The chemical problem at this site on the putative damage-inducible protein DinB from Armatimonas is one of mixed character. Leucines and aromatic rings lie among amides and charged groups, so a binder must cover greasy surface while satisfying the polar atoms beside it. All structures and binding effects here come from computation, and none is an experimental finding.

Target sequence: MSSELELVSHNLLGNARKILRWARQLSPEQLDFTYSPSAPTARNLVIHTWQWLACDRQHIEQPDASQHALILEAPADPEALFAEFEAELDRWQALLAGLTEEKLAEPRSQFNDTSYPWSVRDAVYHMLQNVLYKLGQFSYLYYAFGLDGTAPYEAPFPNPIYKEVFGGA

Starting binder, a 77-residue minibinder of three helices: SKEEYKKFKEQLKKHMIDNLFVLAELLEYLRENGIKPFTISIIKQMIQQIMAPMAALLGDDEEVLKLLPFFWKIIDS

Backbone model:
């Protein structure tokens, strides 16, 4: 069976939900804090993750779109933003649950660039890359605020590859 | 403080390692099933995007020192 989609779903959705859960714990000051004018705030990271979730989902769902998916405008109210993010994650959960190997192989276009053909699989992994990248940036801020990031999401251990590297330790 | 920084590094380490092993499992699956080179390149980029800051921030950690050559080998294969 597709262990690929199980791992992708667990990692993509689990980490994106972690971003949302962590963002909800931040004070308004923390949500808009940055170390420098060119560095993203936690709010910016949530907005950009949400926008890319919507964009890549639209590209998966609309194979013949003549232009890139619309960049959604973020609600100013953080609770409205978080609600939109959660709703988009629910749409992604349904999207991933409906994927088949045949669907994953279907061609898609990104950025009106036809020089390298994308597949639905490529769009899914592009979104996984985006989530992991944003989570890395977010976790740096989150842990720098002294918050605990170990619950309730933890990757399962032991992993077979981890065991190979560490000799069954 | 020194203790706060140590805790920060340990939390980042666990997060990065967890993601690296998931990505390695996905990469193995993609290679074994003949998936397009572009999809494989995305996974390799994700692994590299985690490895670079891990080496920079955690390069003195014994577990990280064992992992970096292993993941470089995975990327190069």

Every replacement is made in the binder, on the best design so far, called the working design.

## Round 1: positions 18 and 30

The replacements are aspartate 18 to glutamate and leucine 30 to phenylalanine. Asp18 has no steady partner, while Leu30 rests on target Tyr125. For this variant, the predicted interface binds far worse. No reliable pose emerges, so neither replacement can be singled out, and both are dropped.

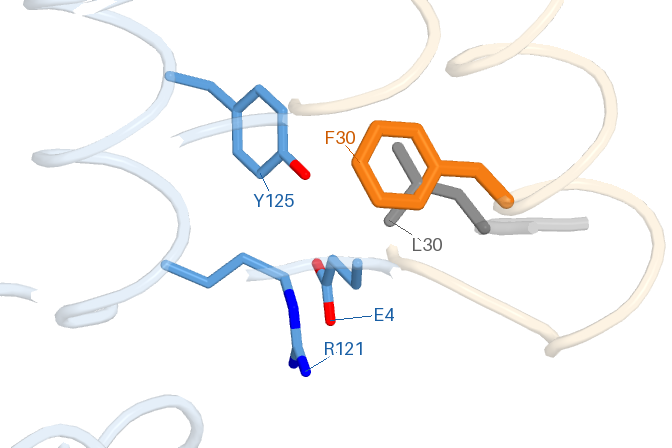
Leucine 30 to phenylalanine near target Glu4, Arg121 and Tyr125, with the old side chain gray, the new one orange and target residues blue. Dashes in these pictures mark polar contacts in a single prediction; some don't hold up in repeat predictions, and the text doesn't count them.

## Round 2: positions 8, 18, 21 and 63

This round changes phenylalanine 8 to leucine, aspartate 18 to serine, phenylalanine 21 to methionine and glutamate 63 to histidine. Phe8 touches target Tyr140, Tyr143 and Ala144, and Asp18 is unpaired. Phe21 covers target Asn159, Ile161, Tyr162, Val165 and Phe166, while Glu63 hydrogen-bonds to that Tyr162.

Together they make predicted binding little different. Leu8 and Met21 cover less surface and His63 loses the hydrogen bond, but Ser18 reaches target Tyr153, perhaps compensating. The working design stands.

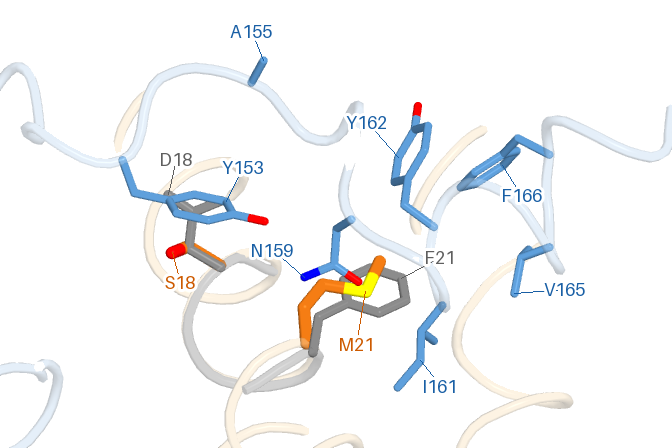
Phenylalanine 21 to methionine and aspartate 18 to serine, with target Tyr153, Asn159, Ile161, Tyr162, Val165 and Phe166.

## Round 3: positions 25 and 28

Next come glutamate 25 to glutamine and glutamate 28 to arginine. Glu25 touches target Leu7 and hydrogen-bonds to Asn159; Glu28 only grazes target Ile161. Predicted binding afterward is better than that of the working design.

Gln25 preserves its contacts, while Arg28 lies against Ile161 and forms a salt bridge with target Glu164. Trading two acids for an amide and a base probably suits this acidic neighbor. Both carry forward.

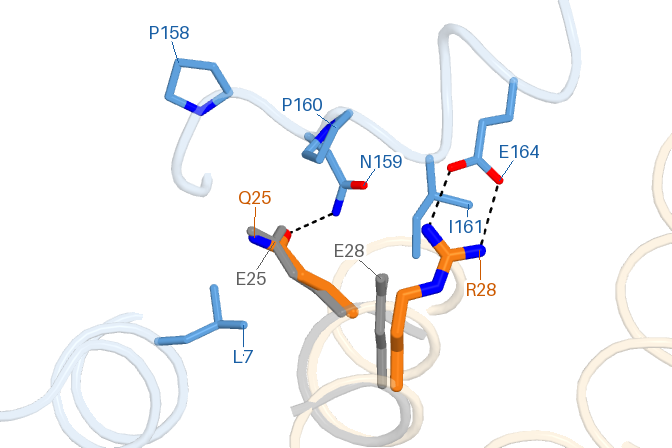
Glutamate 25 to glutamine and glutamate 28 to arginine, with target Leu7, Asn159, Ile161 and Glu164.

## Round 4: positions 15 and 22

The pair is histidine 15 to asparagine and valine 22 to glutamate. His15 contacts target Leu135, and Val22 meets target Leu7, Asn11 and Pro156. For this variant, the modelled interface binds better.

Binder Asn15 makes only glancing contacts. Glu22 retains Leu7 and hydrogen-bonds to target Asn11 and Tyr153, which valine's side chain cannot do. That may explain the gain, though neither replacement is tested alone. Both are kept.

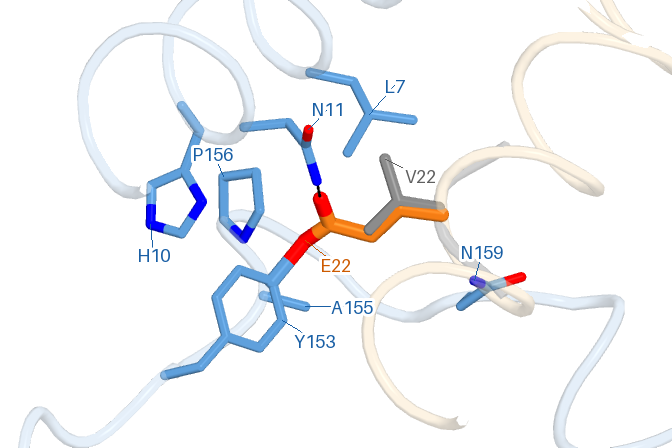
Valine 22 to glutamate, with target Leu7, His10, Asn11, Tyr153 and Pro156.

## Round 5: positions 30 and 45

Here leucine 30 to phenylalanine accompanies glutamine 45 to aspartate. Leu30 sits on target Tyr125, and Gln45 hydrogen-bonds to target Gln129. The pair makes predicted binding much weaker, with no dependable pose to inspect. Phe30 is shared with round 1, but the shorter, charged Asp45 could also contribute. Neither is kept.

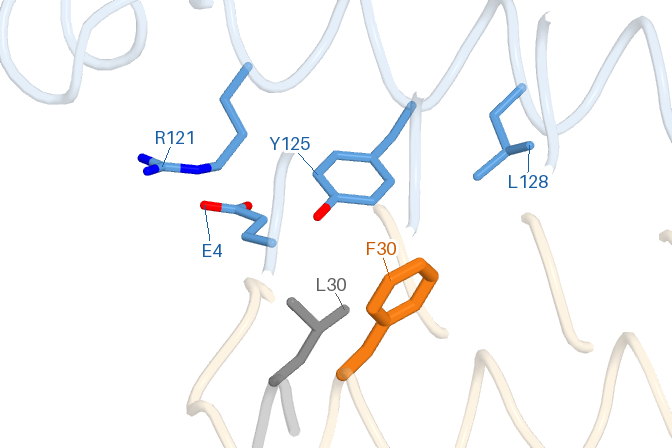
Leucine 30 to phenylalanine, with target Glu4, Arg121, Tyr125 and Leu128.

## Round 6: position 30

Leucine 30 to phenylalanine is now tried alone, again removing the leucine against target Tyr125. Computed binding is far worse than that of the working design.

The ring touches target Glu4 and Tyr125, yet distant contacts disappear, including binder Gln11's hydrogen bond to target Asp148. In this particular design, the extra bulk may shift how the binder seats. Leu30 stays.

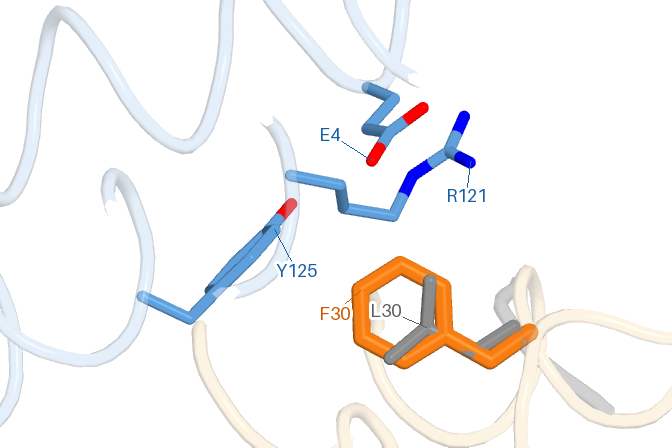
Leucine 30 to phenylalanine, with target Glu4, Arg121 and Tyr125.

## Round 7: positions 4, 37, 53 and 62

The replacements are glutamate 4 to arginine, proline 37 to serine, proline 53 to phenylalanine and glutamate 62 to proline. None of the old residues steadily touches the target. For this variant, the interface is expected to bind better.

Only Arg4 reaches the target, brushing Gly146. Its charge might suit nearby target Asp148, but the contacts do not explain the gain. All four carry forward.

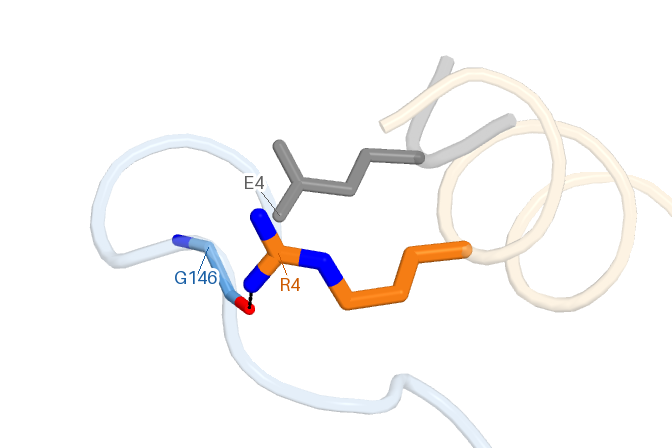
Glutamate 4 to arginine beside target Gly146.

## Round 8: position 39

The single replacement is threonine 39 to serine. Thr39, on the second helix, touches target Arg121 and Tyr125 and hydrogen-bonds to Asp122 through both side chain and backbone. The change makes predicted binding stronger.

Ser39 preserves all this and adds a hydrogen bond to the Arg121 backbone, while binder Phe38 gains a backbone bond to Asp122. Removing the methyl probably lets the hydroxyl and neighboring backbone settle closer. Ser39 is kept.

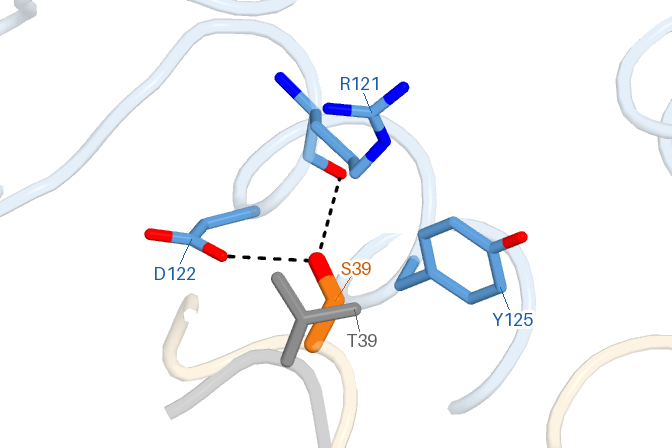
Threonine 39 to serine, with target Arg121, Asp122 and Tyr125.

## Round 9: positions 22 and 38

This round pairs glutamate 22 to threonine with phenylalanine 38 to proline. Glu22 now touches target Leu7 and Phe157 and hydrogen-bonds to His10 and Asn11. Phe38 rests on target Tyr116 and bonds to Asp122. Modelled binding is on par with that of the working design.

Thr22 still touches Leu7 and Asn11, and Pro38 touches Asp122, but their hydrogen bonds are gone. New contacts elsewhere, including binder Tyr5 bonding to target Tyr143, may offset this. Neither replacement is adopted.

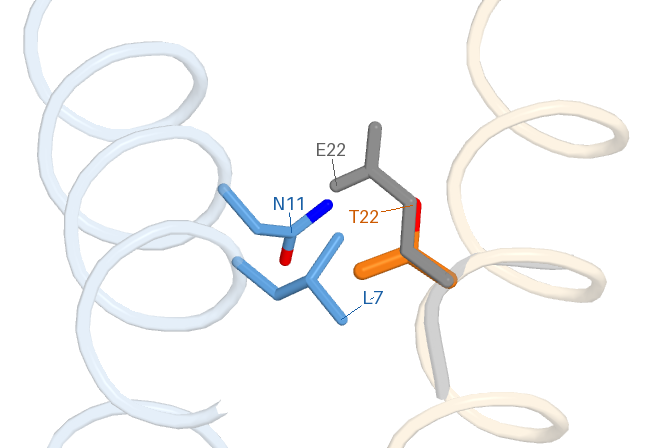
Glutamate 22 to threonine near target Leu7 and Asn11, with the old binder laid onto the new pose.

## Round 10: positions 19 and 22

Next are asparagine 19 to serine and glutamate 22 to glutamine. Asn19 hydrogen-bonds to target Asn11 and Asn15 and touches Leu132; Glu22 bonds to target His10 and Asn11. For this variant, the predicted interface binds much worse.

Ser19 loses both bonds, while Gln22 keeps the one to Asn11. Since the Thr22 variant held level, shortening Asn19 is the likelier cause, though this is not isolated. Both are dropped.

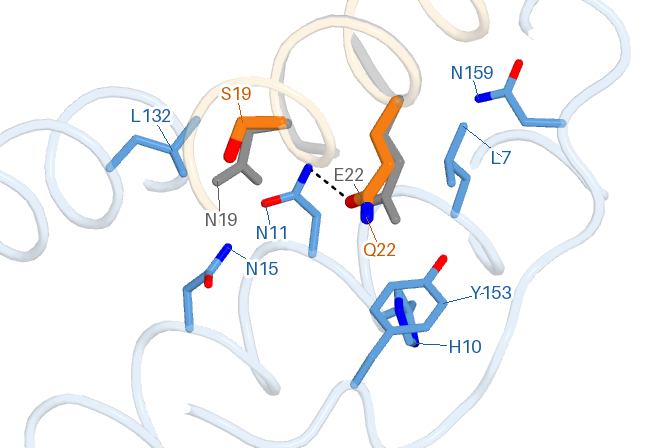
Glutamate 22 to glutamine and asparagine 19 to serine, with target Leu7, His10, Asn11, Asn15 and Leu132.

## Round 11: position 63

The replacement is glutamate 63 to aspartate, where Glu63 now just skims target Phe166. It makes no real difference to predicted binding. Asp63 rests against the same ring, suggesting that this peripheral spot accepts either acid. Glu63 stays.

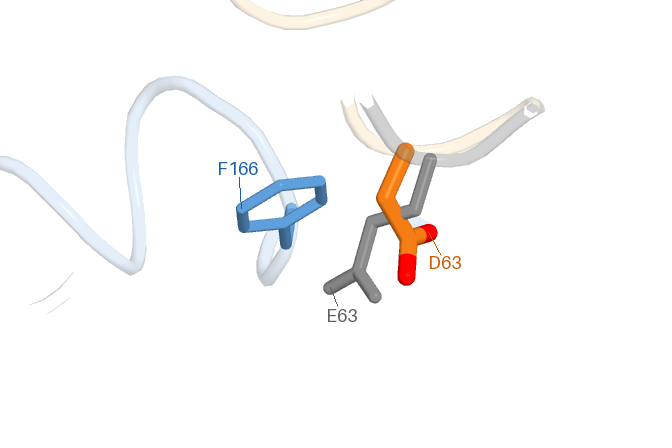
Glutamate 63 to aspartate beside target Phe166.

## Round 12: positions 38 and 39

Phenylalanine 38 to tyrosine comes with serine 39 to glutamine. Phe38 touches target Tyr116, both old residues hydrogen-bond to target Asp122, and Ser39 also bonds to the target's Arg121 backbone. Expected binding is worse than that of the working design.

Tyr38 leaves Tyr116. Gln39 retains a side-chain bond to Asp122, but the pair's backbone-involving bonds vanish. Glutamine may be too long for this close approach, though tyrosine could share responsibility. Neither is kept.

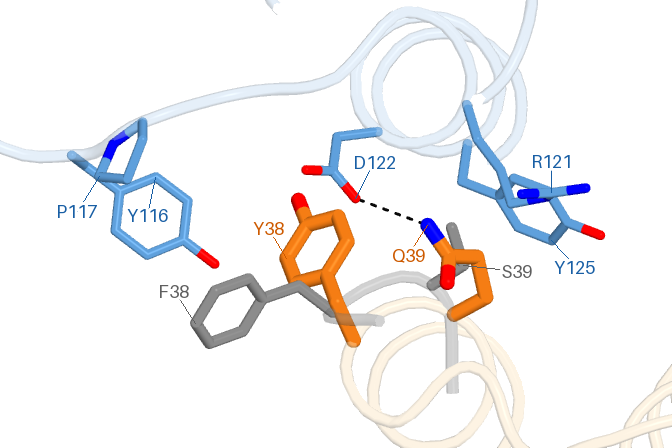
Serine 39 to glutamine and phenylalanine 38 to tyrosine, with target Tyr116, Arg121, Asp122 and Tyr125.

## Round 13: positions 21 and 30

This round combines phenylalanine 21 to leucine with leucine 30 to phenylalanine. Phe21 covers target Ile161, Tyr162, Val165 and Phe166; Leu30 now only grazes target Glu4, Arg121 and Tyr125. For this variant, the computed interface binds about the same.

Leu21 gives up Val165 and Phe166, while Phe30 presses against all three of its neighbors. The smaller Leu21, or replacements adopted since round 6, may let the binder accommodate the ring, so its cost appears to depend on context. The working design stands.

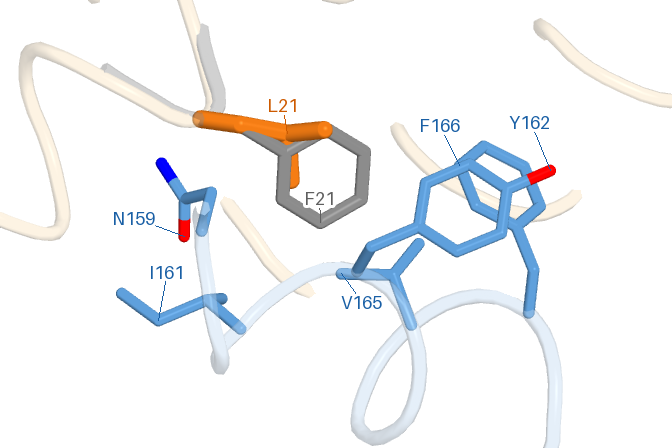
Phenylalanine 21 to leucine, with target Asn159, Ile161, Tyr162, Val165 and Phe166.

## Round 14: positions 15, 28, 37 and 70

The replacements are asparagine 15 to phenylalanine, arginine 28 to valine, serine 37 to lysine and phenylalanine 70 to glutamine. Binder Asn15 hydrogen-bonds to target Lys18, Arg28 pairs with target Glu164, Ser37 brushes target Arg121 and Asp122, and Phe70 covers target Val165. The set makes predicted binding far weaker.

Phe15 gains target Leu132, Leu135 and Gly136, but the Lys18 bond and salt bridge are lost. Lys37 finds no partner, and Gln70 scarcely reaches Val165. These losses plausibly add up, and all four replacements are dropped.

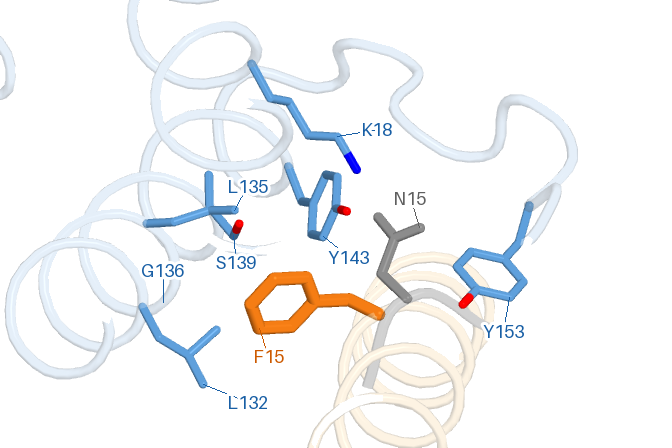
Asparagine 15 to phenylalanine, with target Lys18, Leu132, Leu135 and Gly136.

## Round 15: positions 46 and 59

The pair is methionine 46 to threonine and glycine 59 to proline. Met46 touches target Leu128 and Gln129, while Gly59 lies in a loop without steady target contact. Predicted binding is better than that of the working design.

Thr46 hydrogen-bonds to Gln129 and touches target Leu132, a mixed setting that seems to suit a hydroxyl beside a methyl. Pro59 makes no contact but may stiffen its loop, so the credit cannot be divided. Both are kept.

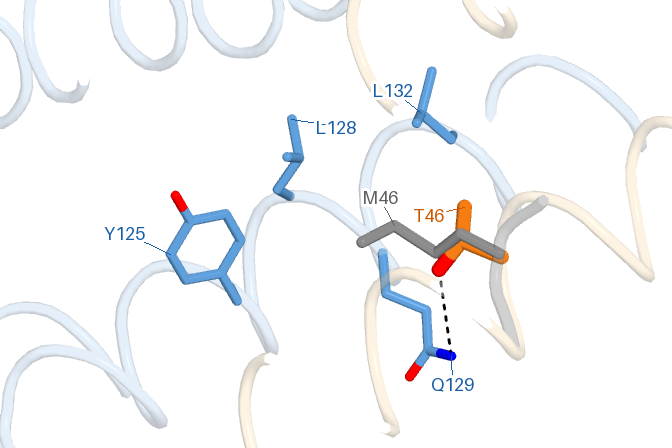
Methionine 46 to threonine, with target Tyr125, Leu128, Gln129 and Leu132.

## The resulting design

The round 15 design is the best overall, with a confidently modelled interface and far better predicted binding than the start.

Its sequence: SKERYKKFKEQLKKNMIDNLFELAQLLRYLRENGIKSFSISIIKQTIQQIMAFMAALLPDDPEVLKLLPFFWKIIDS

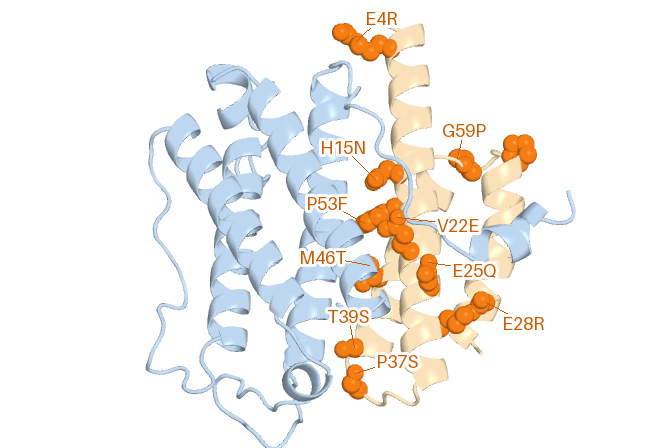
The final complex, with the target pale blue, the binder pale orange and side chains that differ from the start as orange spheres.

The predictions favor hydrophobic cover in three places: binder Phe8 on target Tyr143; Phe21, Leu67 and Phe70 over the target's Ile161 to Phe166 patch; and Leu26, Leu30, Ile42 and Ile43 around target Tyr125. Smaller hydrophobic residues at 8 and 21 appear tolerable in combination with other changes.

Between these patches, they favor well-fitted polar groups. The clearest is a small hydroxyl at binder position 39 against target Arg121 and Asp122. Grouped replacements also support an amide at 19 and a glutamate at 22 around target Asn11, a positive charge at 28 facing target Glu164, and threonine at 46 beside target Gln129. They argue against a long side chain at 39, shortening Asn19, and trading polar partners for greasy contact. Phenylalanine at 30 is best avoided, since it accompanies large predicted losses in every setting tried but one.